# Substitutions in a minibinder against an IrrE N-terminal-like domain-containing protein

The starting design is a helical, 77-residue minibinder that lays its first helix across the strands of an IrrE N-terminal-like domain-containing protein from Bacillaceae. Every verdict on binding comes from a prediction of the interface, so neither structures nor outcomes are measured.

Target sequence: MYSFTMLEDYVKRVYSYLSIDDPIDIDMELISYKLGIRLKYWDEGSEASYFRGNFYIYLNERLPIQEQWQEFGHELCHVLTHEGHQSFMPNEFLKYQEIKAENFALHFCVPTFMLLNYEIANYYNIKDGIPFVAKTFNVTEEFAKKRLIHFRNQLNQAKSDEEHRRYMESLYPKAPPYSKETNAILNKLSILIEKKGVKQ

Starting design: SNNGNKRPKTPAQEKALADLLAEHFVLKLKLRRARAASSAKAPAVAAAKERVRQKIIRFLADNGLEGYLDDVEREMQ

The two are predicted to dock like this:
């Protein structure tokens, strides 16, 4: 049983807003457009900026497309945490997380909810998964390796937490999970929260 | 300030000028940071900023918007 972090839930909600649920549909120009970001290319290091009510992401034009995509994820973190950006979720969520732009880029460029659809989610040996993730998500192999190490560590933690939980339950019986009706109500509330998101 | 030479900008011209001014602004901030850090990259950033300044001047001339030059130069400072 994999438990999503707050960052992973946030990334999933952003991709839901974008109507993107498969890596083949990831398009940096479309993402920029839907998020109200003016995407530019230039002969300098990548940068995010806010000017006269408009958000800009400048990408280093000399970089390979995979590195531009990774830097887009890095700069997007700065845009989404900016006080002036109206995301479909309040940005207070991101402010209360000490999210480094590097960690955001790892999760945005290679989202957990997409990774879980592939058999690599069952692999502890990340070596075989690196070329697949790099190709599928259009990132470098170095970036894919970092992401898969993070993902494997989270899988190991979830397994350790489940083993501990089962041991504690064998000592002290616990209340059952929420009913199907209760979970339906919680899902409905989540959808209503998303509908209050930023319109561009 | 003499406003007698100011043509109205079209929406497309307004957007293009705003994007150029945004690029100049971000390079101004980048230059300020590079100088504060004593970075060897500061001269290259200054040259990039000057190239954008010249693009803006050329944009105004190409579009008959020379009447905005003083306003735009003040903003670029």
């Amino acid at each position: 049983m994999y438990s999503f972090t707050m960052l992973e839930d946030y990334v999933k909600r952003v991709y839901s807003y974008l109507s993107i649920d498969d890596p083949i549909d990831i398009d940096m120009e479309l993402i920029s457009y839907k998020l109200g970001i003016r995407l530019k290319y230039w002969d300098e290091g990548s940068e995010a900026s806010y000017f006269r009510g408009n958000f800009y992401i400048y990408l280093n034009e000399r970089l390979p497309i995979q590195e531009q995509w990774q830097e887009f994820g890095h700069e997007l973190c700065h845009v989404l945490t900016h006080e002036g950006h109206q995301s479909f979720m309040p940005n207070e969520f991101l402010k209360y997380q000490e999210i480094k732009a590097e960690n955001f880029a790892l999760h945005f460029c290679v989202p957990t909810f997409m990774l879980l659809n592939y058999e690599i989610a069952n692999y502890y040996n990340i070596k075989d998964g690196i070329p697949f993730v790099a190709k599928t998500f259009n990132v470098t192999e170095e970036f894919a390796k970092k992401r898969l190490i993070h993902f494997r560590n989270q899988l190991n933690q979830a397994k350790s937490d489940e083993e501990h939980r089962r041991y504690m339950e064998s000592l002290y019986p616990k209340a059952p999970p929420y009913s199907k009706e209760t979970n339906a109500i919680l899902n409905k509330l989540s959808i209503l929260i998303e509908k209050k998101g930023v319109k561009q | 300030s003499n406003n007698g030479n100011k043509r109205p900008k079209t929406p497309a011209q307004e957007k293009a000028l705003a994007d150029l001014l945004a690029e100049h602004f971000v390079l101004k901030l980048k230059l300020r940071r590079a100088r504060a850090a004593s970075s060897a990259k500061a001269p290259a950033v200054a040259a990039a900023k000057e190239r954008v300044r010249q693009k803006i001047i050329r944009f105004l001339a190409d579009n008959g918007l020379e009447g905005y030059l003083d306003d735009v130069e003040r903003e670029m400072q």

The middle of helix 1 covers a largely aromatic surface. Binder L21, A22 and F25 gather around target F51, with A22 also touching target Y56. Binder V26 sits among target W42, E47, S49 and Y58, while binder E23 and L27 also lean on W42.

Salt bridges border this patch, joining binder D19 to target R38 and K40, binder R33 to target E47, and binder E75, on helix 3, to target R52. Binder K15 lies near the like charges of target R38 and K40. Each step is made from and compared with the reference, the best design so far, which is initially the starting design.

Step 1. V26A+M76L is a far poorer predicted binder. In the reference, binder V26 fills the space beside target W42 and Y58, whereas M76 on helix 3 has no lasting contact with the target. Alanine plausibly leaves that space underfilled, but the variant cannot be placed reliably, and an effect of M76L is not excluded. Neither substitution is kept.

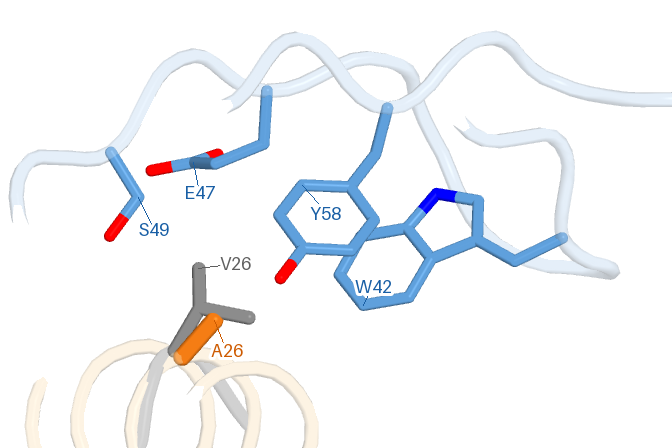
V26A overlaid on the reference pose, with the old side chain in gray, the new one in orange, and target W42, E47, S49 and Y58 in blue. These views use one predicted model apiece and draw its polar contacts as dashes; a bond that most other predictions lack is treated as absent in the text.

Step 2. D19F+A22I gives a much poorer predicted binder and is dropped. Phenylalanine cannot replace the salt bridges from binder D19 to target R38 and K40, or its hydrogen bond to target Y56. Isoleucine adds branched, nonpolar bulk where A22 meets target F51 and Y56. Either could be costly, and the variant's position is too uncertain to tell.

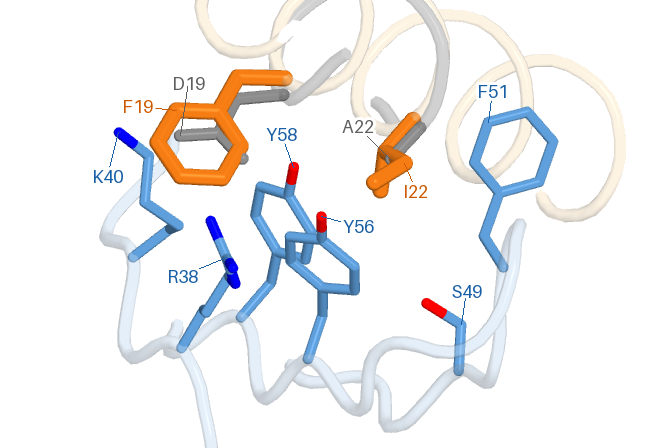
D19F+A22I with target R38, K40, F51 and Y56.

Step 3. With F25R+V26I, the design becomes a far poorer predicted binder. Arginine puts a flexible, charged chain where the binder's ring rests on target F51, and isoleucine adds a carbon beside target W42 and Y58. Lost ring packing and crowding are both possible, though no dependable pose shows either. The reference stands.

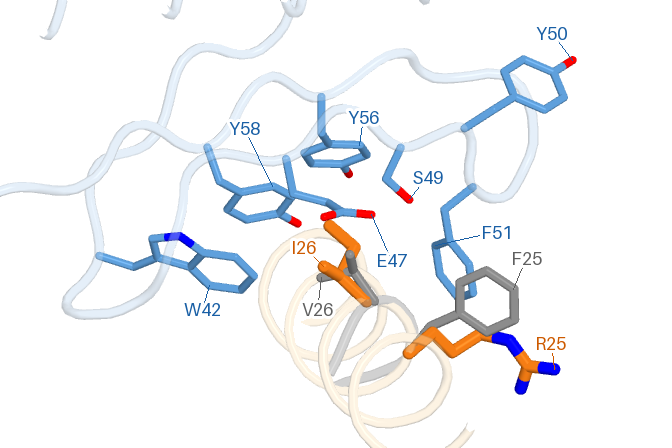
F25R+V26I laid onto the reference pose, near target W42, S49, F51 and Y58.

Step 4. L21D+V26L also makes a much poorer predicted binder and is set aside. Aspartate is short, charged and a weak helix former, so it may cover target F51 less well than binder L21 does. Leucine is longer than valine and may fit badly between target W42 and Y58. The new contacts are unresolved, so both readings are inferences.

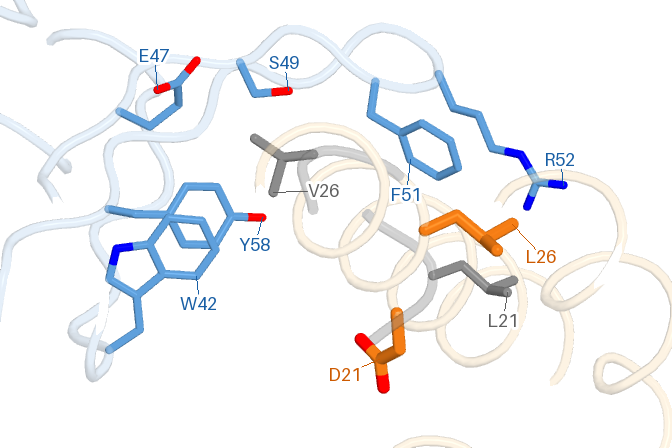
L21D+V26L superimposed on the reference pose, with target W42, F51, R52 and Y58.

Step 5. The F25W+E75H variant is a far poorer predicted binder. Tryptophan keeps an aromatic ring for target F51 but needs more room, and histidine removes the negative charge that pairs binder E75 with target R52. No trustworthy complex emerges, and the two effects cannot be separated. The reference is unchanged.

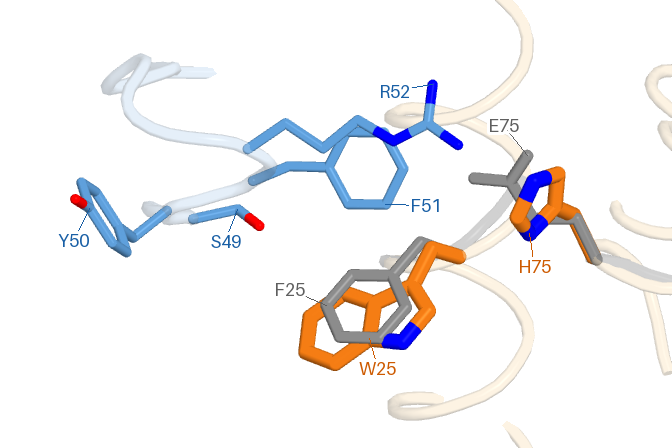
F25W+E75H placed on the reference pose, beside target S49, F51 and R52.

Step 6. E23F alone yields a poorer predicted binder and is not kept. Binder E23 lies against target W42 and Y58 and has a backbone hydrogen bond with the latter. A ring might seem suited to these aromatic neighbours, yet the variant has no well-defined placement, and the contacts do not explain the loss.

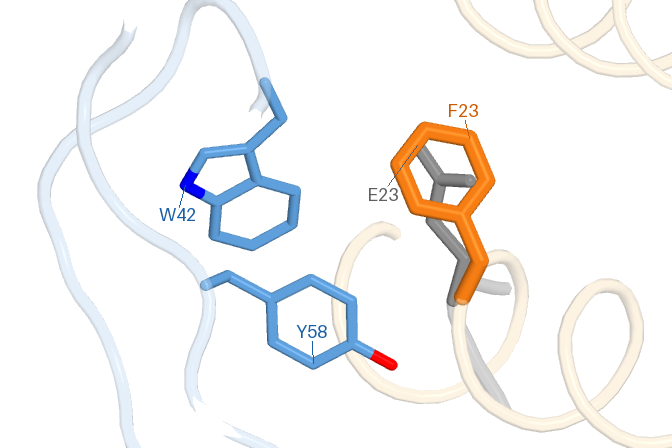
E23F beside target W42 and Y58.

Step 7. L21G+F25K produces a much poorer predicted binder and is discarded. Both original side chains rest on target F51. Glycine offers no side chain and tends to loosen a helix, while lysine exchanges a flat ring for a mobile charge. The binder probably loses much of its hold on F51, although its modelled position is unreliable.

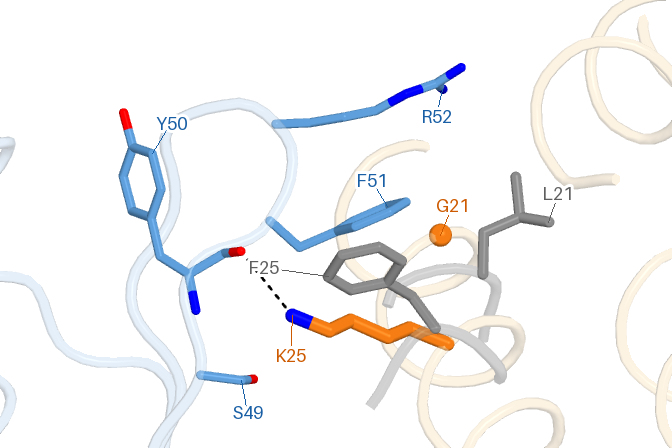
L21G+F25K with target S49, Y50, F51 and R52.

Step 8. A22Q is a poorer predicted binder. Glutamine keeps alanine's contact with target Y56 but loses target F51, and the binder shifts. Binder F25 now touches target S49, binder L29 and K30 reach target W42, and binder K15 leaves target R38 and K40. These changes apparently do not repay the cost of fitting a longer, neutral side chain here. The starting design remains the reference.

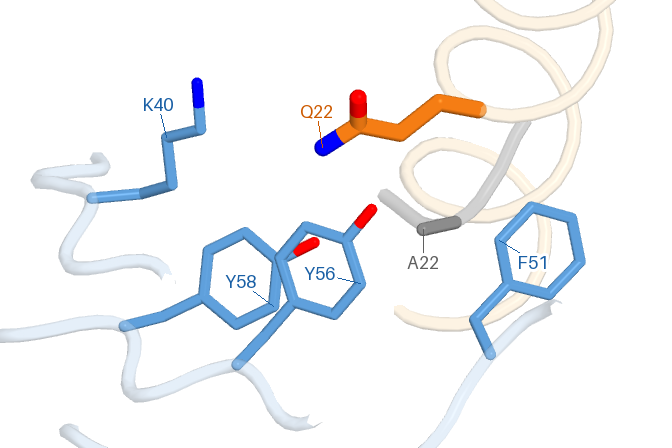
A22Q among target K40, F51, Y56 and Y58.

Step 9. Combining F25K+K30N gives a far poorer predicted binder, and neither is retained. Binder K30 only grazes target E44, G45 and E47, whereas F25 sits against target F51. The variant has no credible pose. Both pairs containing F25K fare badly, which casts suspicion on the lysine without isolating it.

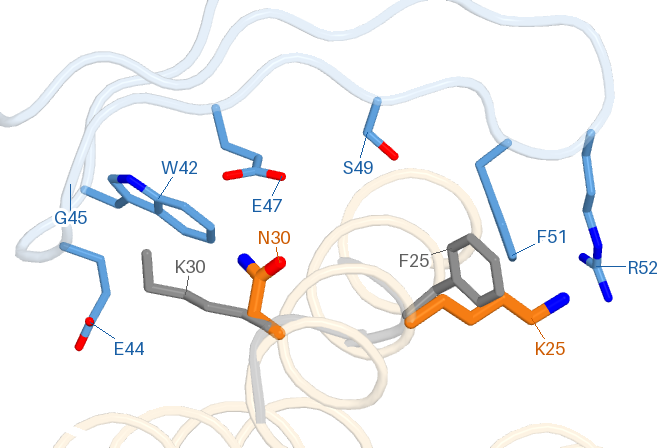
F25K+K30N overlaid on the reference pose, with target E44, G45, E47 and F51.

Step 10. A22E+F25H is a better predicted binder and becomes the reference. Binder E22 gives up target F51, stays against Y56 and forms a salt bridge with K40. Binder H25 keeps a ring on target F51 and adds a hydrogen bond to S49. The pose shifts, bringing binder L21 onto target R52 and binder L29 onto target W42 and Y58, and taking binder K15 away from target R38 and K40. Glutamate is about the size of the glutamine in step 8, which suggests that its charge matters, but the gain belongs to the pair.

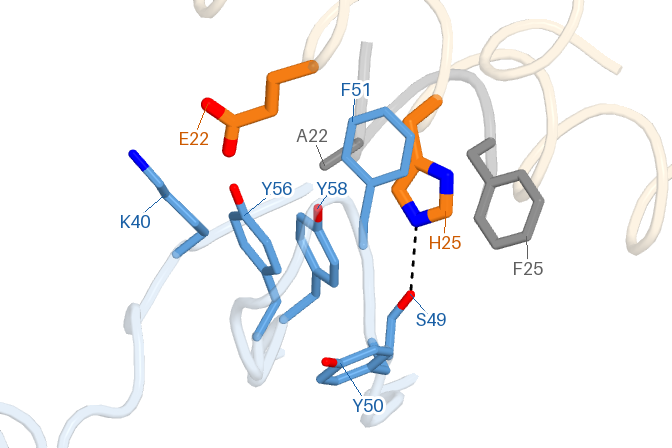
A22E+F25H with target K40, S49, F51 and Y56.

Step 11. H25L makes the new reference a poorer predicted binder, so H25 stays. Leucine still touches target F51 but cannot hydrogen-bond to target S49. Since this is the only substitution, it suggests that nonpolar contact alone does less here than a compact ring with a polar edge.

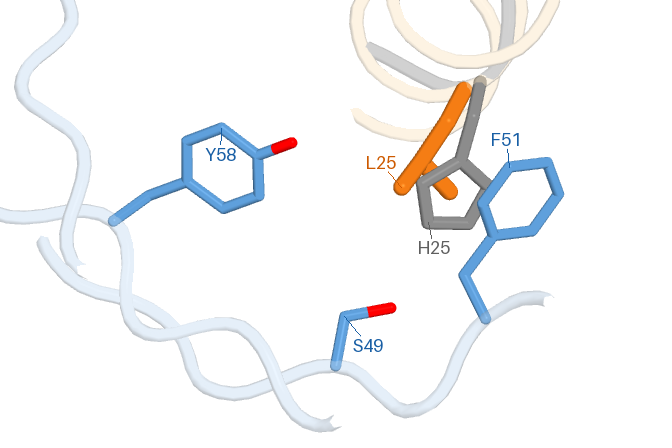
H25L next to target S49, F51 and Y58.

Step 12. V26T+K41N gives a better predicted binder, and both are carried forward. Threonine has nearly the shape of valine, so it keeps the packing against target W42 and Y58 while adding a hydrogen bond to Y58. Binder E22 gains a salt bridge with target R38 and a hydrogen bond to target Y56. Binder R33 gains contact with target W42 but loses a hydrogen bond to the target S46 backbone, and binder K30 leaves target E44. Position 41, on helix 2, has no persistent target contact before or after, making T26 the likelier contributor, though it is not tested alone.

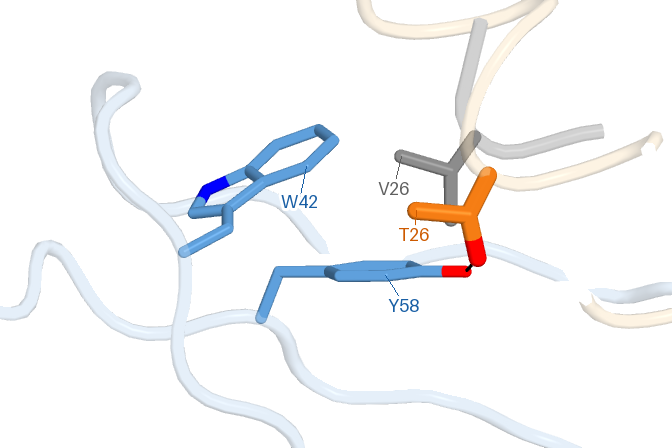
V26T with target W42 and Y58.

Step 13. With A18D, the design is again a better predicted binder and becomes the reference. Binder A18 only brushes target R52, whereas aspartate forms salt bridges with both R38 and R52 of the target. Binder K30 also regains contact with target E44. The benefit probably comes from placing a negative charge between two arginines at a position that has little packing to lose.

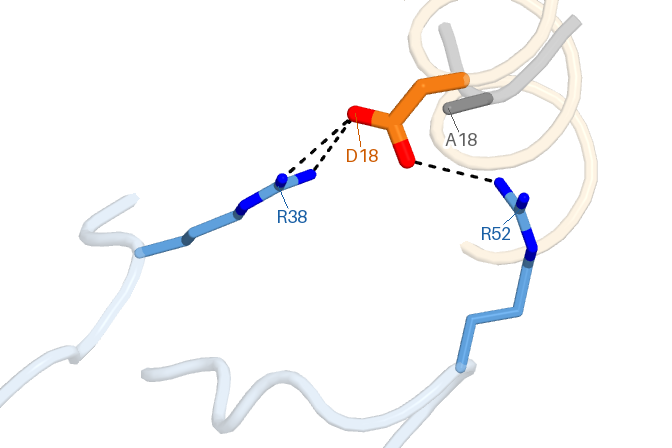
A18D with target R38 and R52.

Step 14. L21Q leaves predicted binding about the same, and the reference keeps L21. Glutamine lies against target F51 and R52 as leucine does, and adds a hydrogen bond to R52. That bond may merely offset the cost of taking an amide partly out of water.

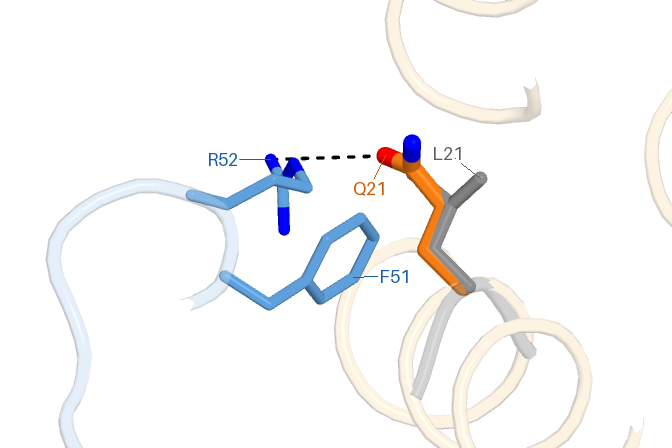
L21Q beside target F51 and R52.

Step 15. E22F+L29R is a far poorer predicted binder and is not adopted. Binder F22 touches target K40, F51, Y56 and Y58, but loses the salt bridges to R38 and K40 and the hydrogen bond to Y56. Binder R29 keeps target W42, loses Y58 and forms a salt bridge with E47, while binder R32 loses its own bridge to that residue. Extra aromatic contact seems not to make up for these losses, though neither substitution can be blamed alone.

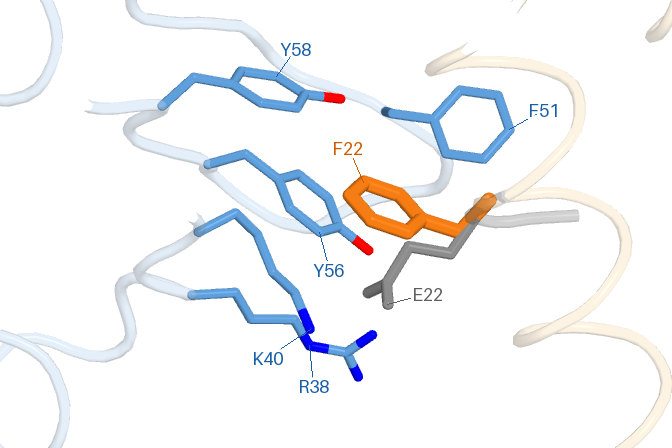
E22F among target R38, K40, F51, Y56 and Y58.

The best design overall is that of step 13, which carries A18D+A22E+F25H+V26T+K41N. It is a far better predicted binder than the start, and its interface is modelled with confidence.

Final design: SNNGNKRPKTPAQEKALDDLLEEHHTLKLKLRRARAASSANAPAVAAAKERVRQKIIRFLADNGLEGYLDDVEREMQ

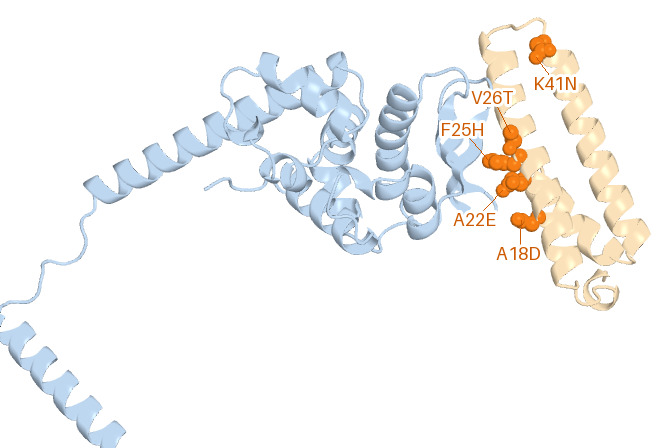
The whole final complex, with the target in pale blue, the binder in pale orange and the side chains that differ from the start as orange spheres.

Against this target, the predictions favor a helix with acidic side chains facing the basic patch. Binder D18 pairs with target R38 and R52, binder E22 with target R38 and K40, and binder E75 reaches R52 from helix 3. Over the aromatic centre, they favor compact side chains that both pack and hydrogen-bond: binder H25 for target F51 and S49, and binder T26 for target W42 and Y58.

Binder position 21 accepts leucine or glutamine, both long enough to cover target F51 and R52, and binder L29 supplies nonpolar contact with target W42 and Y58. Farther along the helix, binder K30 pairs with target D43, and binder R32 and R33 with target E47, although no step tests these basic residues individually.

The predictions disfavor glutamine at binder position 22, phenylalanine at 23 and leucine in place of H25. Paired substitutions argue, less directly, against large nonpolar residues at 22, lysine, arginine or tryptophan at 25, glycine or aspartate at 21, and side chains smaller or larger than valine and threonine at 26. Overall, the favored designs preserve the fit over the target's rings and add polar groups where a target partner is within reach.